# Designing a minibinder against an IS200-family transposase

The target is a transposase IS200-family protein from Gammaproteobacteria.

Target sequence: MSLKIEGSLPSFENSFHFHAIAKYRSKVFSPEIAERTEALLFEKSKELGWTIVEFAADEDHIHFLIKSDSEPSQIAHRLFGYSSFALRKEFPELKELNKNQFWASEQCNCISNKSHYDNTVAYIKRHQKV

Starting binder sequence: GKEELKKRRLFLYLVRIIAYAAYEEGLGLSAEQIIDKLAKKLYEEDVKRLREEAERLKGLSPKEQAKRLAEYADELIKEVEERLKQ

Co-folded model of the target and the binder:
Amino acid sequence: MSLKIEGSLPSFENSFHFHAIAKYRSKVFSPEIAERTEALLFEKSKELGWTIVEFAADEDHIHFLIKSDSEPSQIAHRLFGYSSFALRKEFPELKELNKNQFWASEQCNCISNKSHYDNTVAYIKRHQKV
Amino acid sequence: GKEELKKRRLFLYLVRIIAYAAYEEGLGLSAEQIIDKLAKKLYEEDVKRLREEAERLKGLSPKEQAKRLAEYADELIKEVEERLKQ
């Protein structure tokens, strides 16, 4: 699991914009898989006291804005590790793609100010309709 | 009903996903081998149509078969999605 972190800590309102690309870029996000990915990330975040503000899935990647008092590497570890395991359990056919990995790469942009926050929300919302 | 069509769509999506992965990674899986991985879960009519397409793809390299199978699965997905909108 590799994570690219951009921007400075502390972030504006403990906010982080994550972008994750699925392995093989094989357009894995059918409506059903995308729905489960979203639910799993929301459920795990709620368990950990974190708030996903906006979420979008495209054909081979996801975007979300999250508020968390944890470091970006820990957020990624908990969310992408859990979702990779859970998705491969719920959709065992995905093991044909990669037995040990669902996510190929992850990126975190630390939110710097309110304008950045608002632009990120708008950006993610535009991708919810694709 | 709609729940049956959604399950059909999911498993057709899985055919497409595995076929694209086989194509992009050069896994050497023929169309028939890809279909066989999912045949028990696929709707019977879809298995029949996919196997008929796989027969038409014989003679092509496994990589070309995988790409064409992914495209054909996408066509079947679109048919199911049209029915879901009715």

Every structure and every verdict on binding here comes from prediction, not measurement.

## The two helices and the surface they face

Problem: With the starting design as parent, what do E25S in helix 1 and L38E in helix 2 do?

Solution: Predicted binding is much weaker, and the mutant cannot be placed reliably. In the parent, Glu25 rests on target Tyr24 and Leu38 on target Glu93. Serine may be too short to reach the ring, while a new glutamate beside Glu93 probably brings repulsion.

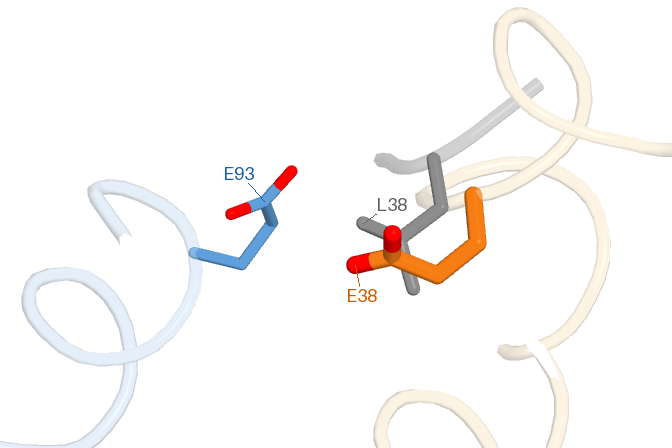
L38E beside target Glu93, with the old side chain in gray, the new one in orange and the target in blue. In every panel, a dashed line is a polar contact in that particular model; the description keeps to bonds found in a majority of the models.

Problem: How does helix 1 take I17Q and Y20L?

Solution: The pair is predicted to be strongly deleterious. The parent's Ile17 touches target Val28 and Leu97, and its Tyr20 lies against target Ser26. The mutant has no dependable pose, but a polar amide plausibly suits those two hydrophobic neighbours poorly.

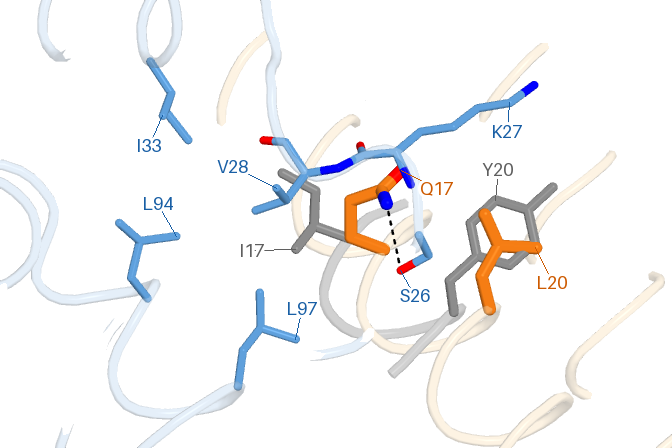
I17Q and Y20L near target Ser26, Val28 and Leu97.

Problem: What if one leucine in each helix changes, through L10V and L38K?

Solution: By the model, this mutant is far less likely to bind, and its position is uncertain. Binder Leu10 normally nestles against target Glu32, Ile33 and Phe91, which valine may struggle to span. Lys38 could in principle pair with target Glu93, but any such benefit is not enough.

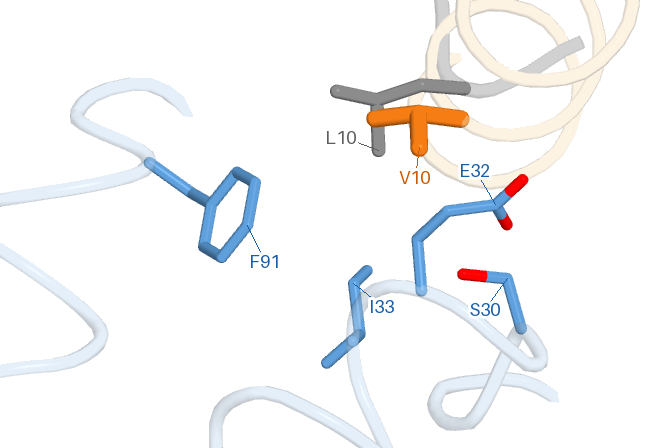
L10V facing target Glu32, Ile33 and Phe91.

Problem: What follows from L14G in helix 1 and K37D in helix 2?

Solution: Predicted binding falls sharply, leaving no trustworthy complex. Glycine removes the side chain that meets target Glu93 and tends to loosen helices. Aspartate reverses the charge of binder Lys37, which forms a salt bridge with target Glu96 in the parent.

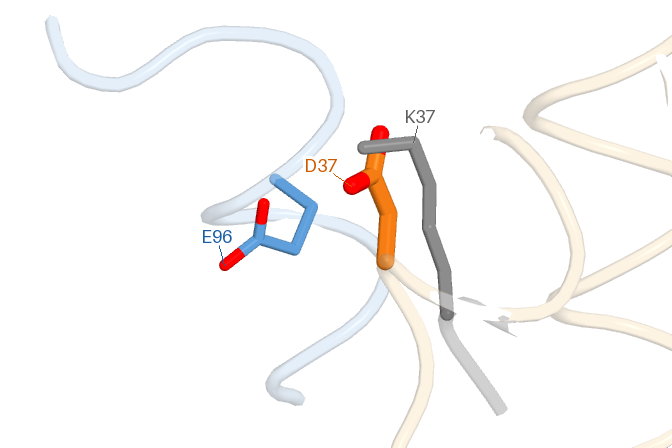
K37D next to target Glu96.

Problem: Suppose helix 1 receives I17Y and Y20H. Which way does the prediction move?

Solution: Predicted binding is much stronger, and this mutant becomes the parent. Where Ile17 touched target Val28 and Leu97, Tyr17 reaches target Tyr24, Ser26, Val28 and Leu94. His20 stays against target Ser26 and adds a hydrogen bond to it. Binder Tyr13 also leaves target Pro31 for Lys27, Val28 and Phe29. The larger ring at 17 seems to bridge two stretches of the target more fully, although its contribution cannot be separated from the histidine's.

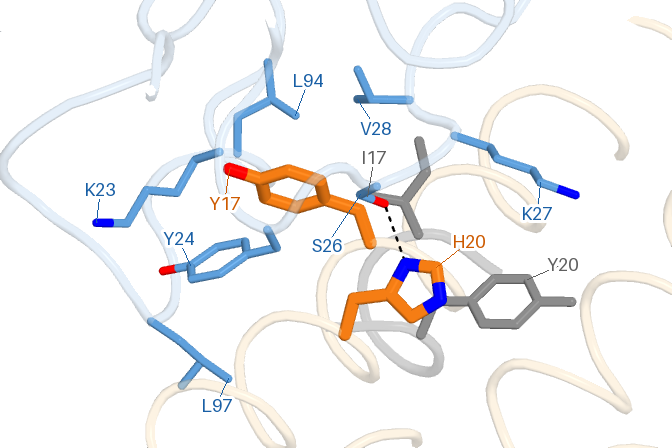
I17Y and Y20H among target Tyr24, Ser26, Val28 and Leu94.

## The charged contacts and the hydrophobic centre

Problem: K6R in helix 1 and K41R in helix 2 both conserve charge. What is their effect?

Solution: They are predicted to be deleterious. Binder residue 6 only grazes target Glu32 either way. Arg41 keeps the salt bridge to target Glu93 but loses lysine's packing against it. Farther off, binder Tyr13 loses target Lys27 and Val28, and binder Tyr17 loses target Tyr24, for no obvious local reason.

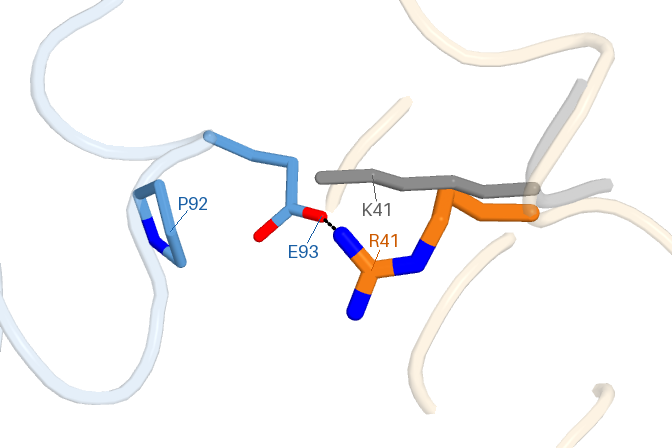
K41R beside target Pro92 and Glu93.

Problem: What happens with L14W in helix 1 and L29A in the following loop?

Solution: Binding becomes far less likely in the model, which settles on no convincing arrangement. The parent's Leu14 fits against target Glu93 and Leu94, where tryptophan may be too bulky. Alanine probably also gives up the contact between binder Leu29 and target Leu97.

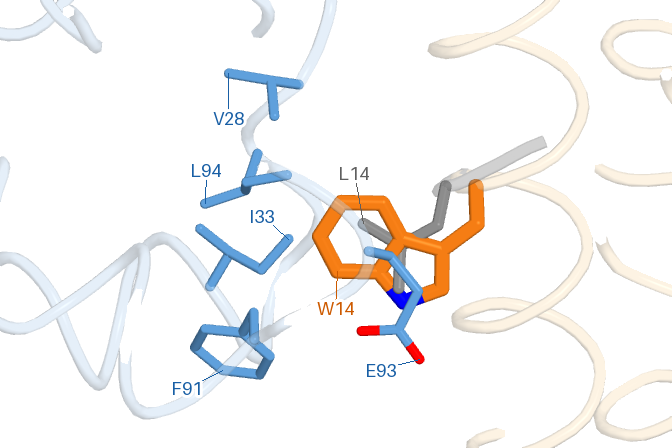
L14W near target Phe91, Glu93 and Leu94.

Problem: How do F11K and R16S, both in helix 1, fare?

Solution: Predicted binding is far weaker, with no reliable placement. Binder Phe11 merely brushes target Glu93, though it may support the binder's own fold. Binder Arg16 lies along target Lys27 and hydrogen-bonds to its backbone, a reach that serine is unlikely to match.

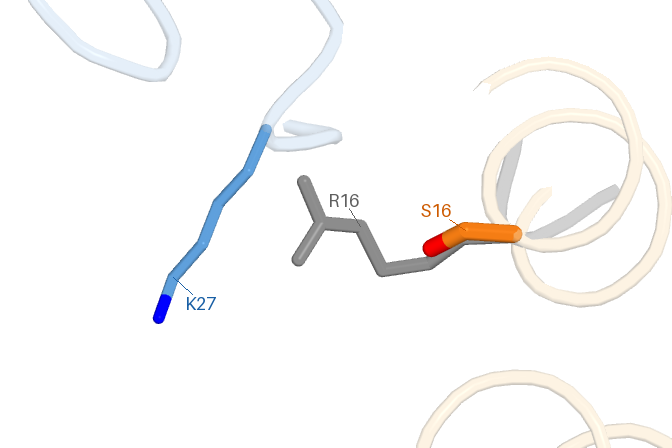
R16S at target Lys27, with the mutant superimposed on the parent's pose.

Problem: I18F and E25D each preserve chemical character in helix 1. What should we expect?

Solution: The model finds them strongly deleterious. Phe18 keeps isoleucine's contacts with target Glu96 and Leu97 and adds Glu93, while Asp25 retains the hydrogen bond to target Tyr24. The losses lie elsewhere: binder His20 no longer hydrogen-bonds to target Ser26, and binder Leu29 and Lys37 stop packing against target Leu97 and Glu96, respectively. The altered sizes may disturb how the binder sits.

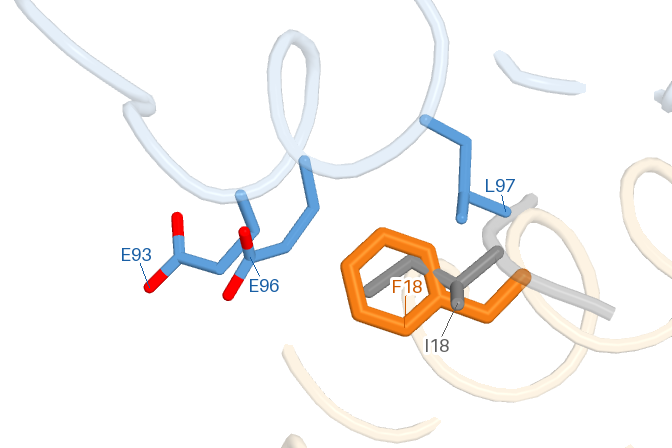
I18F against target Glu93, Glu96 and Leu97.

Problem: What comes of L10W with I18R, two helical turns apart?

Solution: The mutant is much less likely to bind, by the model, and has no well-defined pose. Tryptophan may overfill the site at target Ile33 and Phe91. Arginine might pair with target Glu96, but it replaces a hydrophobic partner of target Leu97 with a charged one.

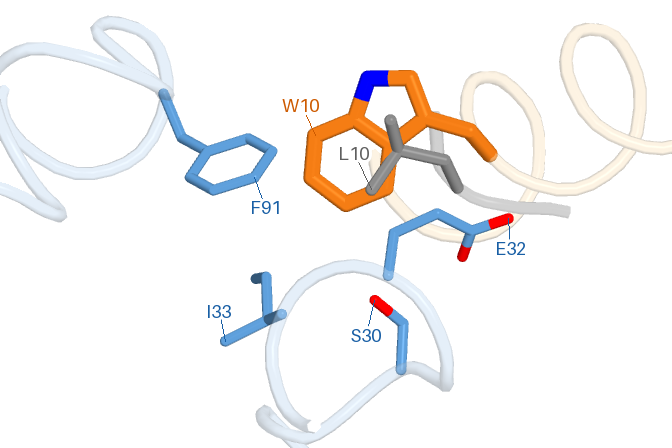
L10W beside target Glu32, Ile33 and Phe91.

Problem: And R9M with E25W, far apart along helix 1?

Solution: Predicted binding weakens greatly. Met9 still touches target Pro31 but cannot make arginine's salt bridge to target Glu32. Trp25 stays on target Tyr24, now hydrogen-bonding to its backbone. Binder Tyr17 gains target Leu97 and Asn98, yet binder Leu10 loses Glu32, and binder Tyr13 trades target Lys27 and Val28 for Pro31. The missing charge pair is one plausible cause.

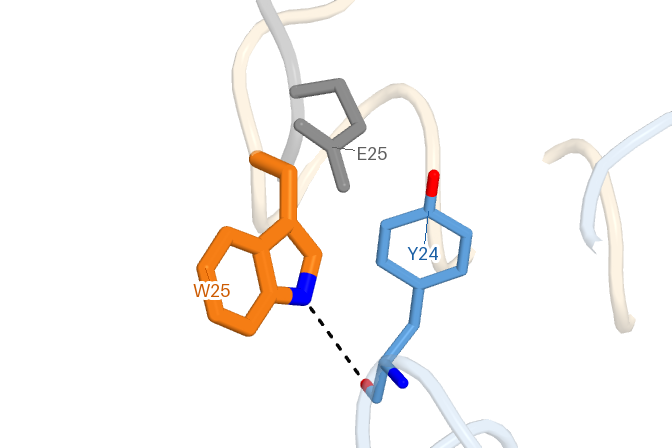
E25W at target Tyr24, with the parent superimposed on the mutant's pose.

Problem: What results from Y17R in helix 1 and K41M in helix 2?

Solution: The pair is predicted to be severely deleterious, and no credible complex emerges. Arginine puts a charge where the tyrosine ring meets target Val28 and Leu94, and methionine cannot form Lys41's salt bridge with target Glu93. Either could be responsible.

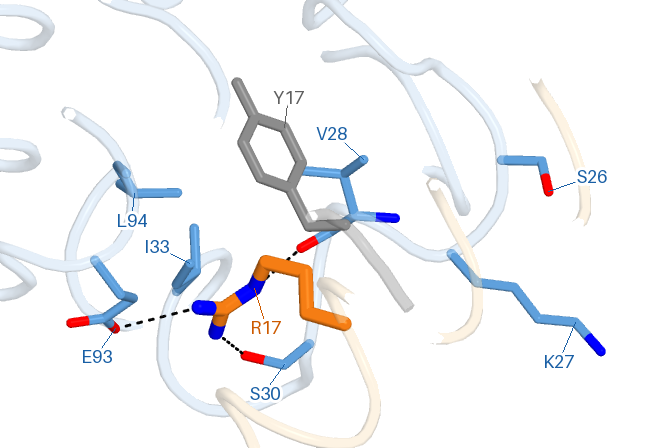
Y17R near target Ser26, Val28 and Leu94.

## Around target Ser26 and Leu97

Problem: How does the parent respond to H20S in helix 1 and L38I in helix 2?

Solution: Predicted binding is stronger, and both substitutions carry forward. Ser20 touches target Ser26 without histidine's hydrogen bond, and Ile38 meets target Glu93 as leucine did. Binder Arg16 gains a hydrogen bond to the Ser26 backbone and binder Ile18 reaches Glu93, although binder Lys37 loses its salt bridge to target Glu96. A smaller residue at 20 may let its neighbours settle in, but Ile38 could also contribute.

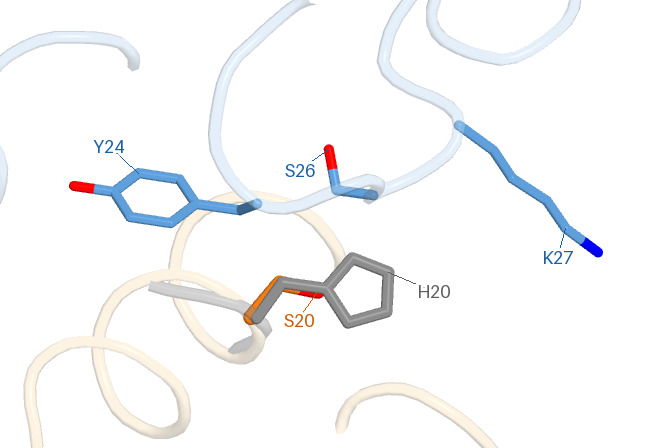
H20S alongside target Tyr24, Ser26 and Lys27.

Problem: What does L27Y in the binder's loop do when combined with K41R?

Solution: The mutant is more likely to bind, by the model, and becomes the parent. Tyr27 keeps leucine's packing against target Leu97 and adds a hydrogen bond to its backbone. Arg41 again retains only the salt bridge to target Glu93. Since K41R earlier belonged to a losing pair, the tyrosine is the likelier source of the gain, though neither is tested alone.

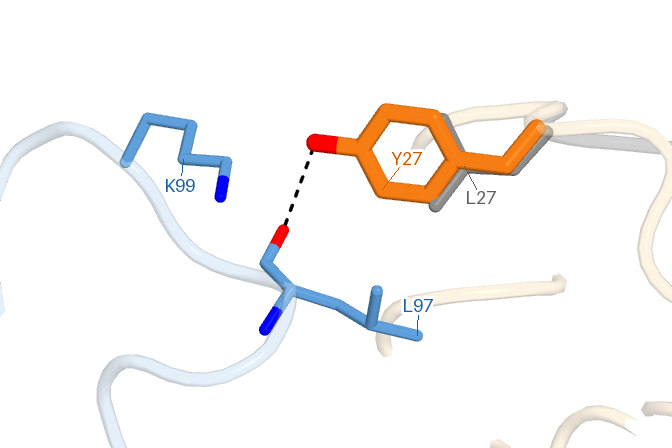
L27Y near target Leu97 and Lys99.

Problem: What about two more aromatic residues late in helix 1, A21Y and E24W?

Solution: Predicted binding is much weaker. Both original residues touch target Tyr24, as do their replacements, and Tyr21 adds hydrogen bonds to target Lys23 and Asn98. However, binder Tyr17 loses Tyr24, binder Arg16 loses its bond to target Ser26, and binder Ile18 leaves target Glu93. The added bulk seems to win new contacts at the expense of existing ones.

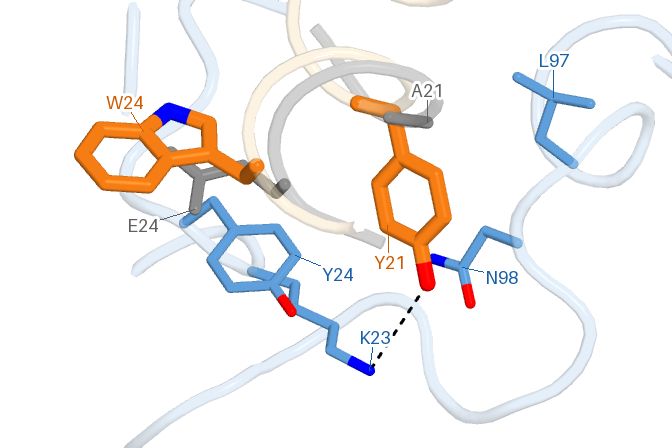
A21Y and E24W among target Lys23, Tyr24, Leu97 and Asn98.

Problem: How do two asparagines in helix 1, R9N and A21N, compare with the parent?

Solution: They are predicted to be highly deleterious. Asn9 loses the salt bridge to target Glu32 and scarcely reaches target Pro31. Asn21 keeps target Tyr24 and adds Leu97, but binder Tyr17 again loses Tyr24, and binder Arg16 its bond to target Ser26. That repetition suggests position 21 has little spare room.

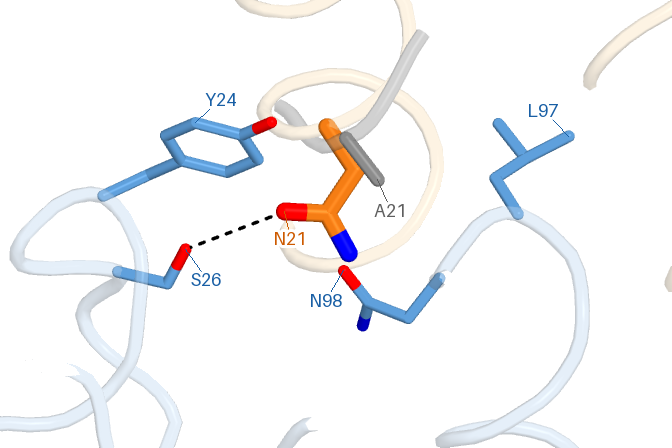
A21N near target Tyr24, Leu97 and Asn98.

## Around target Val28, Ile33 and Phe91

Problem: What if L10S accompanies Y17I, which restores the starting residue at 17?

Solution: The model makes binding far less likely. Ser10 keeps target Glu32 but loses Ile33 and Phe91. Of tyrosine's partners, which in this parent include a hydrogen bond to target Asn98, Ile17 retains only target Val28. Binder Tyr13 also loses target Lys27, Val28 and Phe29, so thinner packing along the helix is the probable explanation.

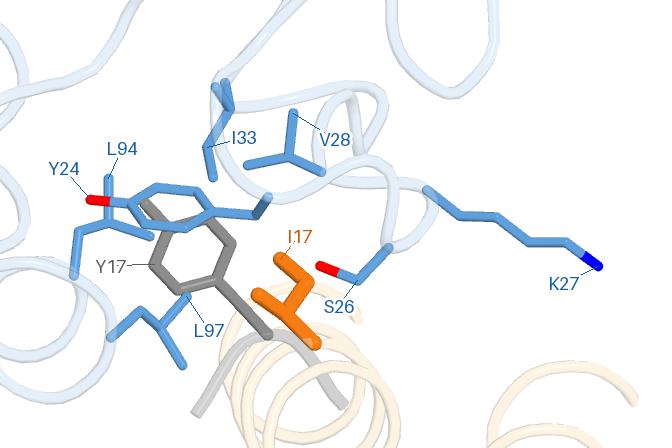
Y17I amid target Tyr24, Ser26, Val28 and Leu94.

Problem: Where do L10A and S20R, both in helix 1, lead?

Solution: They lead to much weaker predicted binding. Ala10, like serine, touches target Glu32 but misses Ile33 and Phe91. Arg20 maintains the contact with target Ser26, and binder Tyr17 even gains a hydrogen bond to the backbone of target Leu94. The vacated hydrophobic site is the clearest suspect, though arginine's bulk may matter too.

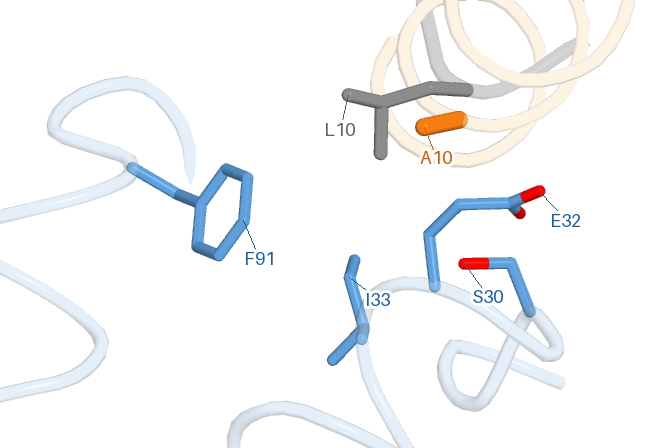
L10A opposite target Glu32, Ile33 and Phe91.

Problem: What is the effect of Y17M in helix 1 and Y27E in the loop?

Solution: The pair is predicted to be strongly deleterious, and the binder's placement becomes uncertain. Methionine lacks the ring that spans target Tyr24 to Leu94 and the hydroxyl available to target Asn98. Glutamate is probably a poor partner for target Leu97, being charged and unable to donate a hydrogen bond to its backbone.

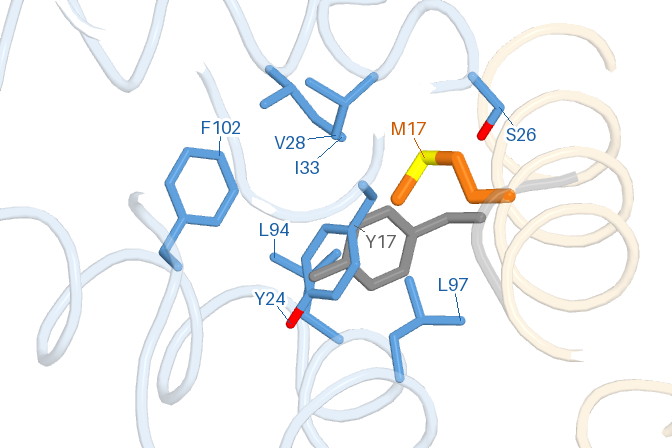
Y17M among target Tyr24, Val28, Leu94 and Leu97.

## The whole interface

The best design carries I17Y, Y20S (by way of histidine), L27Y, L38I and K41R. Its predicted binding is much stronger than the starting design's, and its interface is modelled with confidence.

Best design: GKEELKKRRLFLYLVRYIASAAYEEGYGLSAEQIIDKIAKRLYEEDVKRLREEAERLKGLSPKEQAKRLAEYADELIKEVEERLKQ

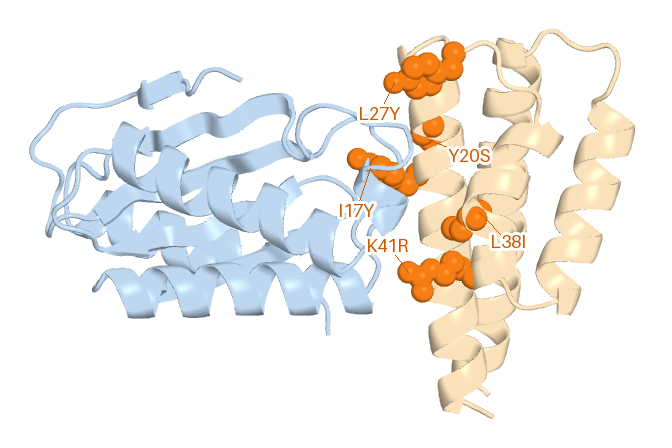
The whole complex, with the target in pale blue, the binder in pale orange and side chains that differ from the start as orange spheres.

What does this target want? Because the substitutions come in pairs, each preference is an inference. The predictions favor a hydrophobic stripe along binder helix 1: Leu10 against target Ile33 and Phe91, Tyr13 along target residues 27 to 30, Leu14 on target Leu94, Tyr17 spanning target Tyr24, Val28 and Leu94, and Ile18 on target Leu97. They favor small residues at 20 and 21, facing target Ser26 and Tyr24, and tyrosine and leucine at loop positions 27 and 29 to cover target Leu97.

Around that stripe they favor long polar side chains: Arg9 for target Glu32, Arg16 for the backbone of target Ser26 and Lys27, and Glu25 for target Tyr24. On helix 2, positive residues at 37 and 41 and an aliphatic one at 38 suit target Glu96 and Glu93.

The predictions disfavor resizing Leu10 or Leu14, replacing Tyr17, enlarging positions 18 or 21, removing the arginines at 9 and 16, and placing acids opposite the target's glutamates. They also give little reward for new contacts that displace existing ones.